Sequence changes in an antibody Fv modelled against a Thermobifida KstR2-type protein

The target was a Thermobifida protein annotated as containing the C-terminal domain of the HTH-type transcriptional repressor KstR2.

Target sequence: MPDRIGDNVEEHLHEVAVDVVVRTLVEPEEVAEHDRRRYRALFHALIEHGQRTGVFASRVSGDLVADFYLGSVRSLGVWCRPEAEDAPASIGQHYARRLLEGLRADAVGAR

Starting Fv: VH: QVQLQESGPGLVAPSQSLSITCTVSGFSLTSNVVNWVRQPPGKGLEWLGMININGETNYNSALKSRLSISKDNSKSQVFLKMNSLHTDDTARYYCARLISSGFDYWGQGTTVTVSS VL: DIVLTQSPASLSASVGETVTITCRASGNINDFLAWYQQKQGKSPQLLVYYASNLADGVPSRFSGSGSGTQYSLKINSLQPDDFGSYYCQHGFSLPYTFGGGTKLEIK

Here is the predicted structure of the unmutated complex.
Amino acid sequence: MPDRIGDNVEEHLHEVAVDVVVRTLVEPEEVAEHDRRRYRALFHALIEHGQRTGVFASRVSGDLVADFYLGSVRSLGVWCRPEAEDAPASIGQHYARRLLEGLRADAVGAR
Amino acid sequence: QVQLQESGPGLVAPSQSLSITCTVSGFSLTSNVVNWVRQPPGKGLEWLGMININGETNYNSALKSRLSISKDNSKSQVFLKMNSLHTDDTARYYCARLISSGFDYWGQGTTVTVSS
Amino acid sequence: DIVLTQSPASLSASVGETVTITCRASGNINDFLAWYQQKQGKSPQLLVYYASNLADGVPSRFSGSGSGTQYSLKINSLQPDDFGSYYCQHGFSLPYTFGGGTKLEIK
């Protein structure tokens, strides 16, 4: 059987990364902070899985990457006031793309 | 059609080394991760280690000093070596393909008996 | 190491019954959990991955559920072919570990 989901870690991380941005931009800060804390372990696990398989570069620990991303998302909650209904999702897509681009291994397998 | 098949020595004396070959087909070792798992007779399953798409390895820490995993991408083969065998190493040895939360395809396994 | 505790260790049920097997993790595994069926003398076969996704070719009477530290495998309308041992396994962190197994016997 072909492995349609054999290693979908990039897709899964993308979805979670978008979701945490959207929640940060649309929920009250207390709820959003709770959600970011809940998601930290999942971010760590997804990033580590990708590093173990070789899909993600392993130059930095998963904890550092997760904390860096979630810190930047928290900053959005402080200053960003999206006006369009779909703007939170659009911003989330942008942030998630940058995260994934930073994690991907180089074409030549550099770390 | 994804397939994995193990080939090993059968009977091995204590203190000697075990070598098992996993031959895969239907997928590439440059984009898929293979793991080794063993099962002692009548007992549960124990993860031994893995080799990733870049040839990097991770081992069960309890066995790390005795294990070596390598592969040859062009031959579609993954190799398990275990040194300093004990009778407790008697088990059926499997190779299996990793997905995000587990192993979707397993070989049929090869039984290794460690006995004098 | 994350320890997976399966219950029950063994189970007898009749064809047509619904059974549930549980797997409890010693720490949060964030749905990184798989279920396997192993028939006597055979290799394990994947039933469920990522807690609730059914593997290809697995009958829809099997289903996985749960989150965090508690997970379940449910088999509706037991068939004679469902005999064997069932194992849970986490893929959350190294080392990967398996539950102790559940032997399902038909009455």
């Amino acid at each position: 059987m072909p492995d349609r989901i054999g290693d979908n870690v990039e897709e899964h991380l993308h979805e979670v990364a978008v979701d945490v941005v959207v929640r940060t931009l649309v929920e009250p800060e207390e709820v959003a902070e709770h959600d970011r804390r809940r998601y930290r372990a999942l971010f760590h696990a997804l990033i580590e899985h990708g590093q173990r398989t070789g899909v993600f570069a392993s130059r930095v620990s998963g904890d550092l990457v997760a904390d860096f991303y979630l810190g930047s998302v928290r900053s959005l909650g402080v200053w960003c006031r999206p006006e369009a209904e779909d703007a939170p999702a659009s911003i989330g897509q942008h942030y998630a793309r940058r995260l994934l681009e930073g994690l991907r291994a180089d074409a030549v397998g550099a770390r | 059609q994804v397939q994995l098949q193990e080939s090993g020595p059968g009977l091995v004396a204590p203190s000697q080394s075990l070598s098992i070959t996993c031959t895969v087909s239907g997928f590439s070792l440059t984009s898929n991760v293979v793991n080794w798992v063993r099962q002692p007779p009548g007992k549960g399953l124990e993860w031994l280690g893995m080799i990733n798409i870049n040839g990097e390895t991770n081992y069960n820490s309890a066995l790390k000093s005795r294990l070596s995993i390598s592969k040859d991408n062009s031959k579609s083969q993954v190799f398990l070596k275990m040194n300093s065998l004990h009778t407790d190493d008697t088990a059926r040895y499997y190779c299996a393909r990793l997905i995000s939360s587990g192993f979707d395809y397993w070989g049929q396994g090869t039984t290794v008996t460690v006995s004098s | 190491d994350i320890v997976l505790t399966q219950s029950p260790a063994s189970l007898s049920a009749s064809v047509g019954e619904t059974v549930t097997i549980t797997c409890r993790a010693s720490g949060n595994i964030n749905d990184f959990l798989a279920w396997y069926q192993q028939k006597q003398g055979k290799s394990p076969q994947l039933l469920v991955y990522y807690a609730s996704n059914l593997a290809d070719g697995v009958p829809s009477r099997f289903s996985g559920s749960g989150s965090g530290t508690q997970y379940s495998l449910k088999i509706n309308s037991l068939q004679p072919d469902d005999f064997g041992s069932y194992y849970c396994q986490h893929g959350f962190s190294l080392p990967y570990t398996f539950g102790g197994g559940t032997k399902l016997e038909i009455k």

The starting site was largely helical, comprising a nonpolar patch (Leu42, Ala45 and Leu46), the histidines His12 and His49, and a helix end at Arg52 and Thr53 leading into Gly54. All structures and effects of sequence changes were inferred by computation, not measured. Numbering is sequential along each chain. Binder residues are marked VH or VL, and unmarked residues belong to the target. Each mutant was built on, and compared with, the parent sequence, meaning the best design up to that point.

1. Carrying VL Y50Q, the binder was predicted to bind better than the starting Fv. VL Tyr50 in CDR-L2 had both packed against and hydrogen-bonded to His12. Glutamine kept only the hydrogen bond, suggesting that a flexible amide sufficed here. Elsewhere, CDR-H1 engaged the target's N-terminal loop: VH Ser31 packed on Arg4 and made a backbone hydrogen bond with Ile5, while VH Asn32 bonded to the Asp3 backbone. This mutant became the parent sequence.

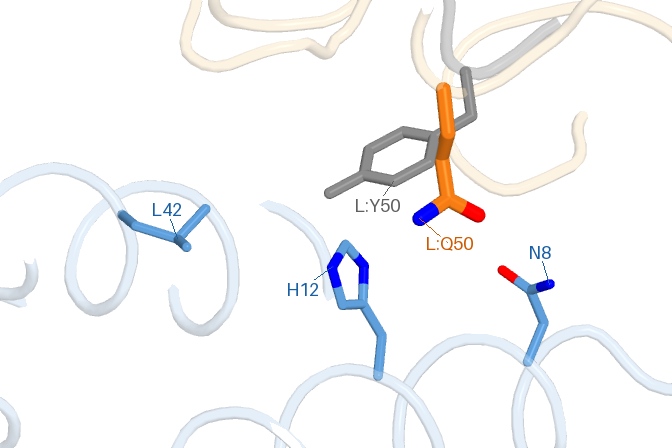
VL Y50Q beside Asn8, His12 and Leu42, with the old side chain in gray, the new one in orange and target residues in blue. In every panel, a dashed line is a polar contact in that particular model; the discussion ignores those that don't recur across predictions.

2. Introducing VH N32S decreased the predicted affinity. The shorter serine lost the bond to the Asp3 backbone and found no lasting partner. The pose shifted, and VH Ser31 let go of Arg4 and Ile5. New contacts from VH Arg97 to Ile5, and from VH Ile99 to Ile5 and Gly6, apparently did not compensate. The swap was dropped.

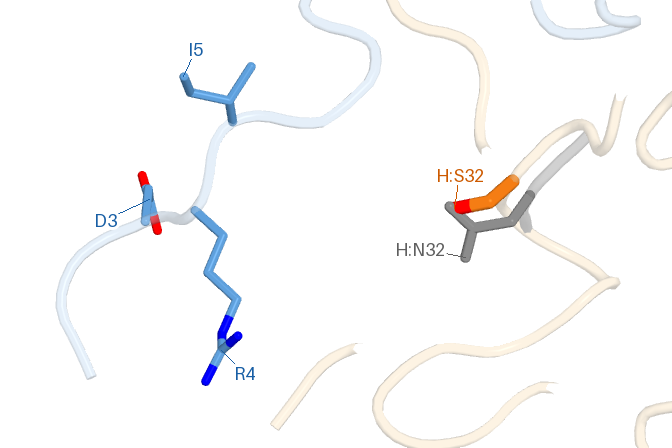
VH N32S near Asp3, Arg4 and Ile5.

3. The VH R97Y mutant was predicted to bind far more loosely than the parent sequence. VH Arg97 in CDR-H3 had formed a salt bridge with Asp3, which a neutral tyrosine cannot do. The mutant could not be placed reliably on the target, so lost charge pairing was a plausible but unconfirmed cause. Arginine was retained.

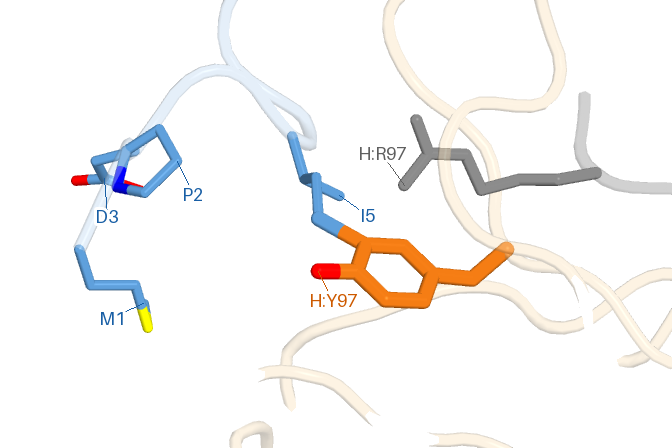
VH R97Y with Met1, Pro2, Asp3 and Ile5.

4. Given VH D104Y + VL G91L + VL L94R, the binder was expected to bind much worse. In the parent sequence, VH Asp104 grazed Met1, while in CDR-L3 VL Gly91 grazed Arg52 and VL Leu94 packed against it. No dependable complex emerged. A second arginine beside Arg52 could be repulsive, and leucine could crowd the space left by glycine, but the three effects were inseparable. None was kept.

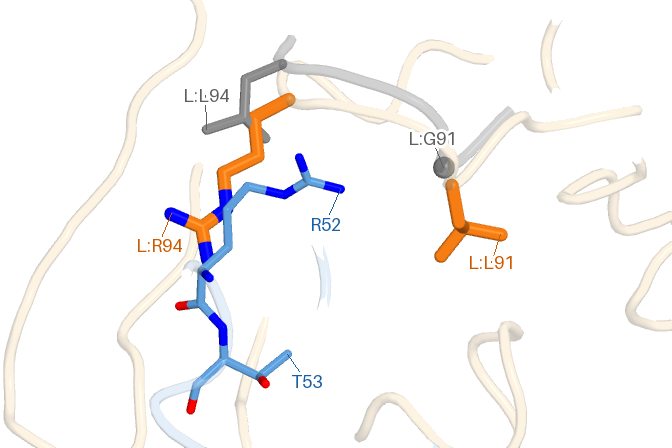
VL L94R and VL G91L near Arg52 and Thr53, with the mutant laid onto the earlier pose.

5. In silico, the affinity of the VL G91K mutant declined sharply, and its binding mode was uncertain. VL Gly91 had made only marginal contact with Arg52. Since both mutants with a larger residue here fared badly, the position may have lacked room or needed glycine's backbone flexibility. Lysine would also have brought positive charge near Arg52. Glycine stayed.

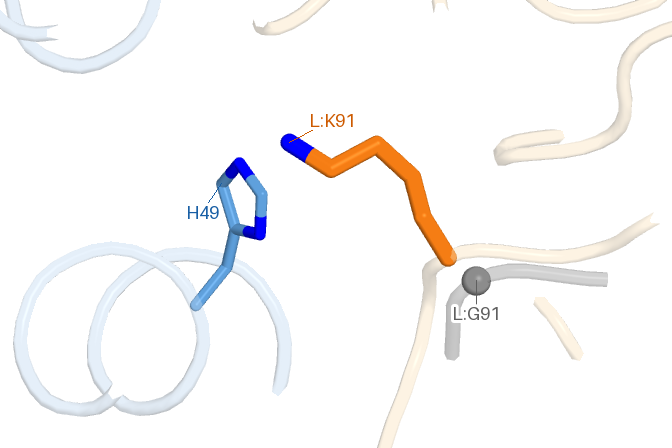
VL G91K near His49, with the mutant laid onto the earlier pose.

6. With VH N52T + VL Q50T + VL D56E, the binder was greatly impaired in predicted binding. VH Asn52 in CDR-H2 had bonded to the Arg52 backbone and packed on Thr53, VL Gln50 had bonded to His12, and VL Asp56 had only brushed Met1. Short, branched threonines may have failed to reach either hydrogen-bond partner, although there was no trustworthy pose in which to check. The set was discarded.

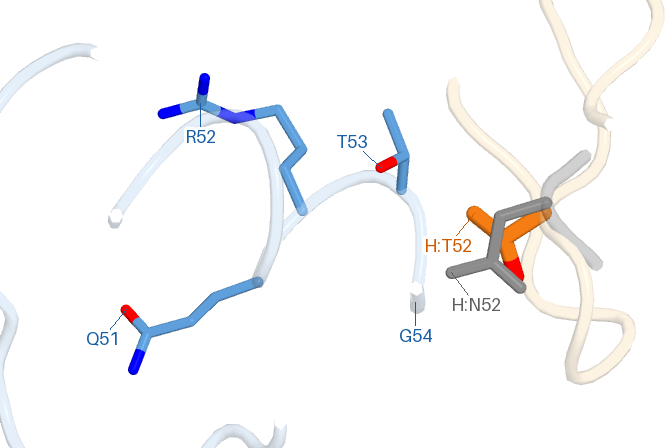
VH N52T with Gln51, Arg52, Thr53 and Gly54.

7. Introducing VH S100T + VL F92S increased the predicted affinity. VH Thr100 in CDR-H3 kept serine's backbone hydrogen bond to His49 and added bonds to Asp7, Asn8 and the Val9 backbone, perhaps because its methyl group helped orient the hydroxyl. VL Phe92 had packed on Ala45 and bonded through its backbone to Arg52, whereas serine only grazed both. The pose shifted, VL Gln50 gained a bond to Asn8, and VH Ser31 and VH Asn32 lost their hold on the N-terminal loop. Neither swap could be credited alone, and both entered the parent sequence.

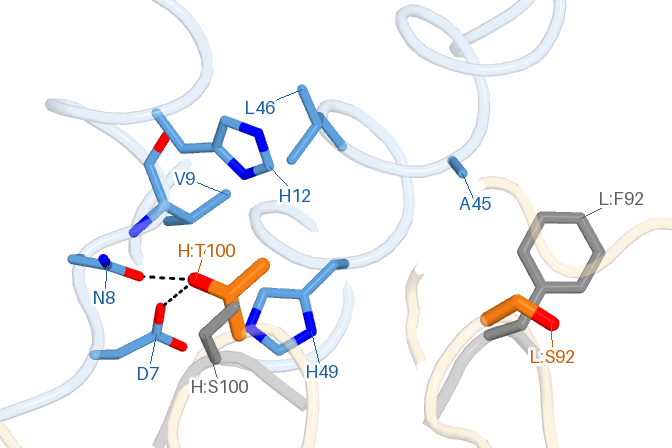
VH S100T and VL F92S with Asp7, Asn8, Val9, His12, Ala45, Leu46 and His49.

8. VH V33P probably made binding looser. Like valine, proline at this CDR-H1 position packed on Thr53. New contacts appeared from VH Asn54 to the Gly54 backbone and from VL Asn30 to Ala45, but VH Thr100 and VL Gln50 both lost their bonds to Asn8. The local packing did not explain the decline, though proline's backbone constraint may have acted at a distance. Valine was retained.

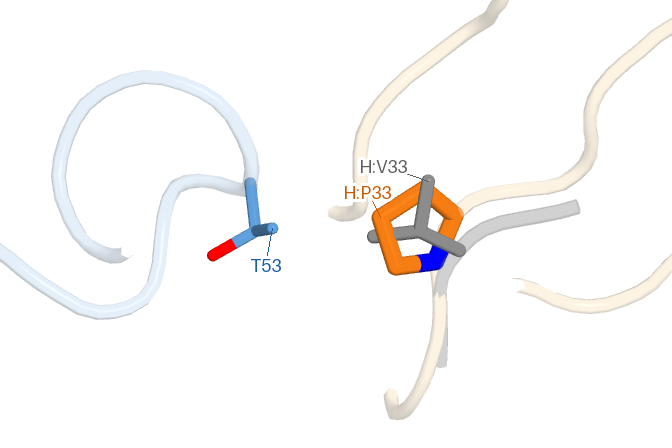
VH V33P against Thr53.

9. Given VH N32D + VH T100S + VL Q50Y, the binder was expected to bind worse. VH Ser100 lost threonine's hydrogen bonds and merely skimmed His49. VL Tyr50 packed on and bonded to His12 but lacked glutamine's bond to Asn8. VH position 32 stayed peripheral, trading faint contacts with Asp3 and Gly6 for one with Arg4. The pose shifted, and loss of the polar network around Asn8 was a likely cause of the decline. The parent sequence stood.

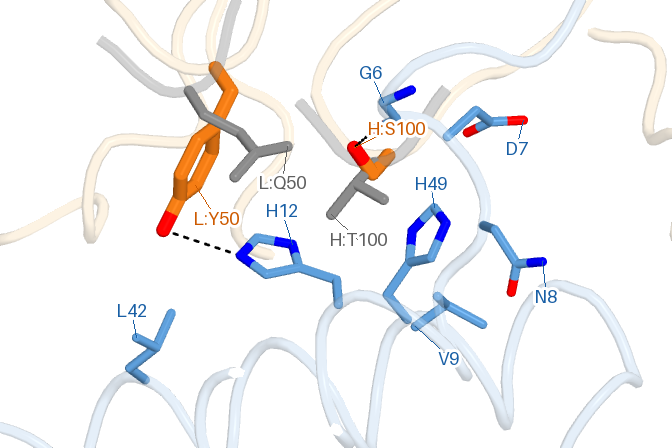
VH T100S and VL Q50Y with Asp7, Asn8, Val9, His12 and His49.

10. In silico, the affinity of the VH L98K + VL Y96V mutant fell far below that of the parent sequence. VH Leu98 had packed on His49, and VL Tyr96 had lightly touched His49 and Arg52. No reliable pose was obtained. Burying a charge against His49 could be costly, as could the cavity left by an aromatic ring near the VH–VL junction. Both swaps were dropped.

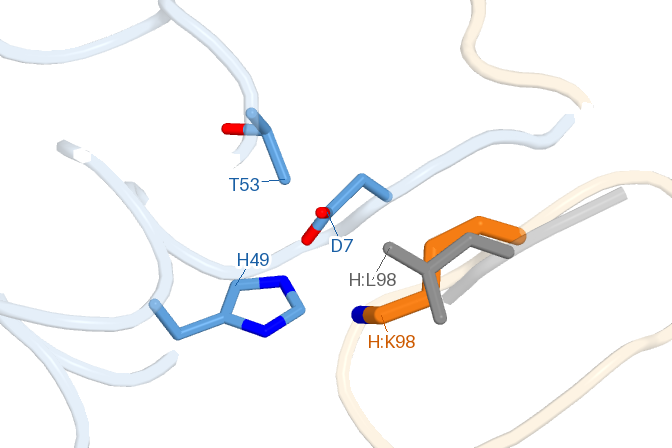
VH L98K with Asp7, His49 and Thr53, the mutant being laid onto the earlier pose.

11. Carrying VH N32Y + VH I99S + VL D31S, the binder was severely impaired in predicted binding, with no well-defined complex. Of the original residues, only VH Ile99 had made firm contact, packing on Gly6 and Asp7. VH Asn32 had grazed Asp3 and Gly6, and VL Asp31 had no regular partner. Serine would remove nonpolar surface and tyrosine might crowd the same stretch of target, but neither effect was isolated. None was carried forward.

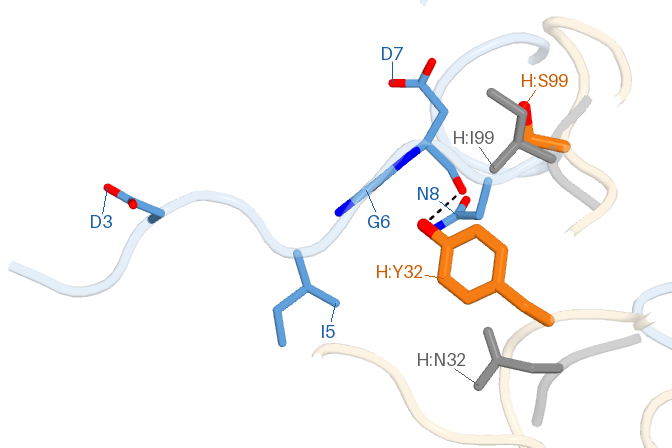
VH N32Y and VH I99S along Asp3, Ile5, Gly6, Asp7 and Asn8.

12. Introducing VL F32V lowered the predicted affinity. VL Phe32 in CDR-L1 had packed on Ala45 and Leu46, whereas valine only just reached Ala45. VH Thr100 also lost its bonds to Asn8 and the Val9 backbone, and VL Gln50 its bond to Asn8. Valine thus appeared too short for the nonpolar patch, whose packing may have steadied the neighbouring polar contacts. The swap was not kept.

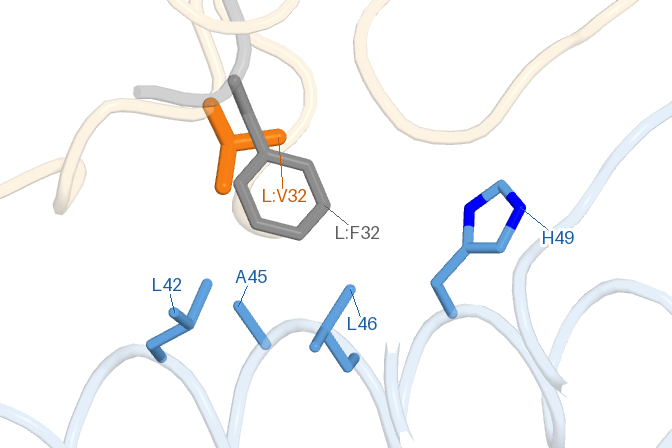
VL F32V facing Leu42, Ala45, Leu46 and His49.

13. The VH Y105K + VL N30T + VL F32L mutant was probably a tighter binder than the parent sequence. VH Tyr105 in CDR-H3 had made no consistent contact, but lysine formed a salt bridge with Asp3. VL Thr30 packed on Ala41 and Leu42, as asparagine had. VL Leu32 packed on Leu42 and Leu46 instead of Ala45 and Leu46, apparently retaining the reach that valine lacked. Charge pairing and aliphatic fit could each have contributed. All three swaps joined the parent sequence.

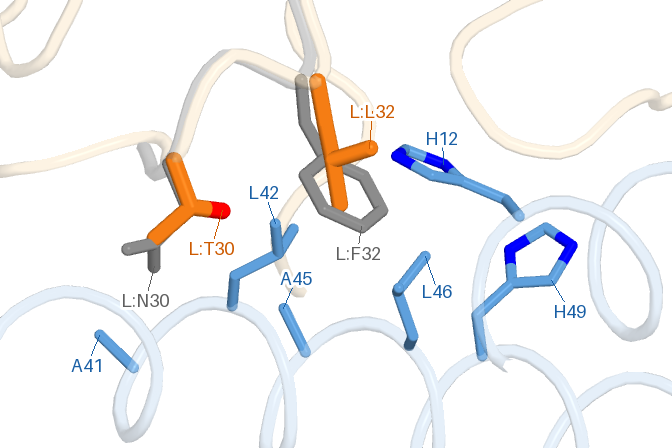
VL F32L and VL N30T with Ala41, Leu42, Ala45 and Leu46.

14. Given VH T100S + VL T30H + VL L32F, the binder was expected to bind less well. VH Ser100 kept only the backbone bond to His49, losing threonine's bonds to Asn8 and Val9 and its packing on His49. VL His30 added Ala45 to its contacts, and VL Phe32 lay on Ala45, Leu46 and His49, leaving Leu42. VH Leu98 lost His49 and VL Gln50 lost Asn8. The added ring contacts seemingly did not offset these losses, and the mutant was set aside.

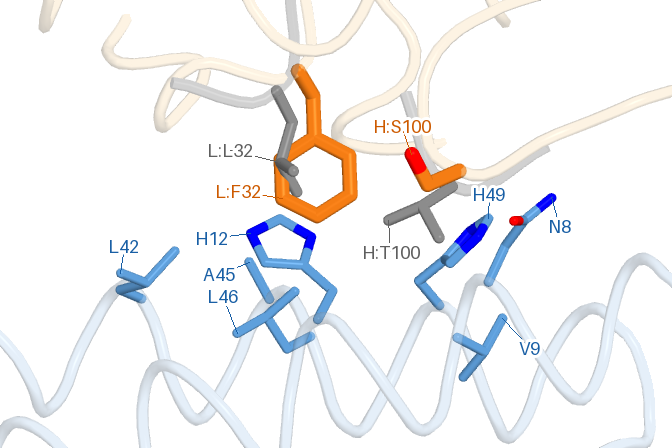
VH T100S and VL L32F with Asn8, Val9, Leu42, Ala45, Leu46 and His49.

15. In silico, the affinity of the VH R97H + VL L32W mutant dropped steeply. VH Arg97 by then only brushed Arg4, and histidine packed on Ile5 instead. VL Trp32 covered Ala45, Leu46 and His49 but not Leu42. The pose shifted and VL Gln50 lost its bond to Asn8. The bulky indole may have displaced the binder, or arginine may have had a structural role, but the contacts alone did not explain so large a drop. Neither swap was kept.

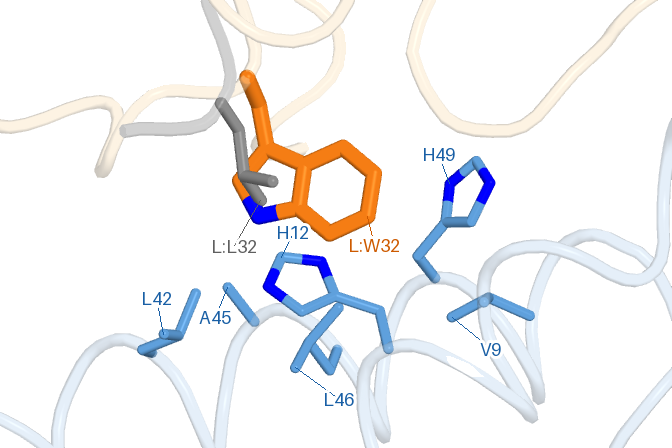
VL L32W with Leu42, Ala45, Leu46 and His49.

16. With VH N52H + VL N28H, the binder was strongly impaired in predicted binding. It adopted a different pose, in which VH His52 packed on Arg23 and Glu27 and bonded to Glu27, abandoning asparagine's contacts with Arg52 and Thr53. VL His28 lacked even the earlier faint contact with Ala41. Both mutants that replaced VH Asn52 fared badly, suggesting that its small amide suited the helix end, though each carried other swaps. The parent sequence was retained.

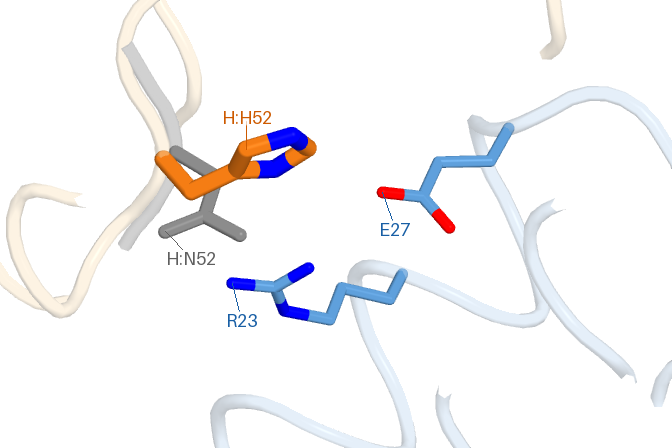
VH N52H with Arg23 and Glu27, the old binder being laid onto the new pose.

17. Introducing VH T100F + VL Q50Y reduced the predicted affinity. VH Phe100 packed widely, on His12, Leu42, Ala45, Leu46 and His49, but made none of threonine's hydrogen bonds. VL Tyr50 packed on Leu42 in place of glutamine's bonds to Asn8 and His12, and VL Leu32 lost Leu46. Broader nonpolar contact appeared to be a poor exchange for the polar network. Both swaps were dropped.

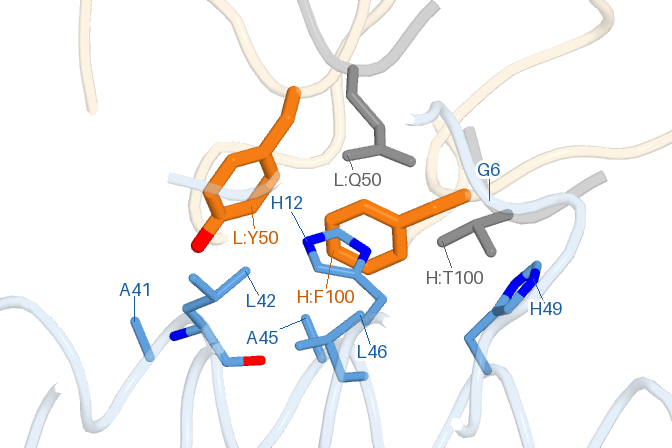
VH T100F and VL Q50Y with His12, Leu42, Ala45, Leu46 and His49.

18. VL L32G + VL Y49F probably loosened binding greatly, and no convincing pose was found. Glycine removed the side chain that had packed on Leu42 and Leu46. The framework residue VL Tyr49, which lost only a hydroxyl, had made slight contact with Asn8. Given the result with valine, lost packing at VL position 32 was the likelier cause. Neither swap was kept.

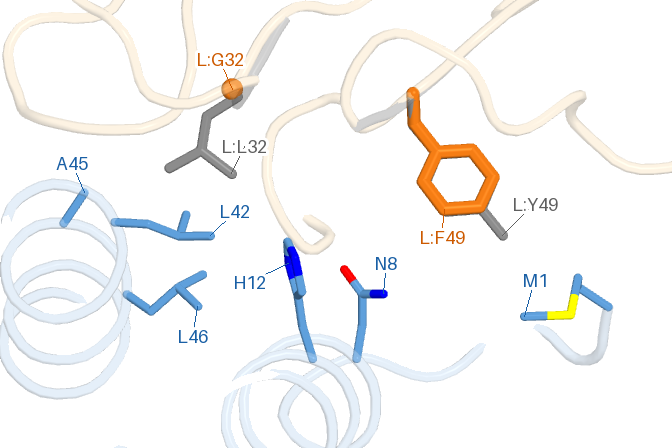
VL L32G and VL Y49F with Asn8, Leu42, Ala45 and Leu46, the mutant being laid onto the earlier pose.

The best design overall was mutant 13, which carried VH S100T + VH Y105K + VL N30T + VL F32L + VL Y50Q + VL F92S. It was predicted to bind far better than the starting Fv, and its interface was modelled with confidence.

Final Fv: VH: QVQLQESGPGLVAPSQSLSITCTVSGFSLTSNVVNWVRQPPGKGLEWLGMININGETNYNSALKSRLSISKDNSKSQVFLKMNSLHTDDTARYYCARLITSGFDKWGQGTTVTVSS VL: DIVLTQSPASLSASVGETVTITCRASGNITDLLAWYQQKQGKSPQLLVYQASNLADGVPSRFSGSGSGTQYSLKINSLQPDDFGSYYCQHGSSLPYTFGGGTKLEIK

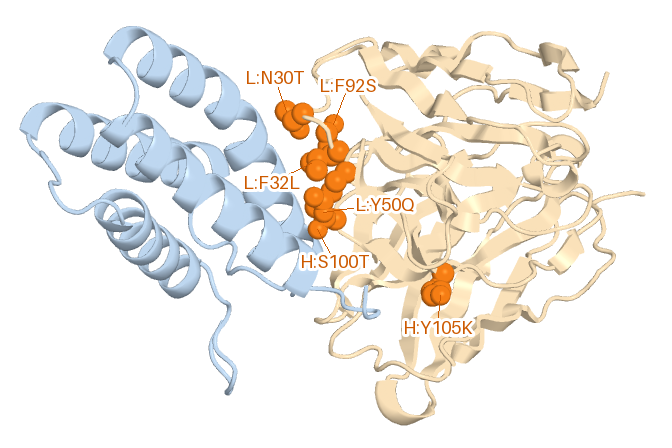
The final complex, with the target in pale blue, the binder in pale orange and side chains that differ from the start as orange spheres.

Against this target, the predictions favored polar side chains around Asn8, Val9 and His12, where VH Thr100 and VL Gln50 supplied hydrogen bonds. The patch at Ala41, Leu42 and Leu46 was best covered by VL Thr30 and a medium-sized nonpolar residue, VL Leu32. At the helix end, VH Asn52 and VH Ile53 bonded to the backbone of Arg52 and Thr53, supported by nonpolar packing from VH Val33, VH Met50 and VL Leu94, with VH Leu98 on His49. Asp3 suited a positive partner, finally VH Lys105, with VH Val2 packed alongside.

The predictions disfavored valine at VL 32, lysine at VL 91, proline at VH 33, tyrosine at VH 97 and, in the earlier pose, serine at VH 32. Combined swaps argued more tentatively against glycine or tryptophan at VL 32, replacing VH Asn52, placing positive charge beside His49 or Arg52, and trading the hydrogen bonds around Asn8 for aromatic bulk.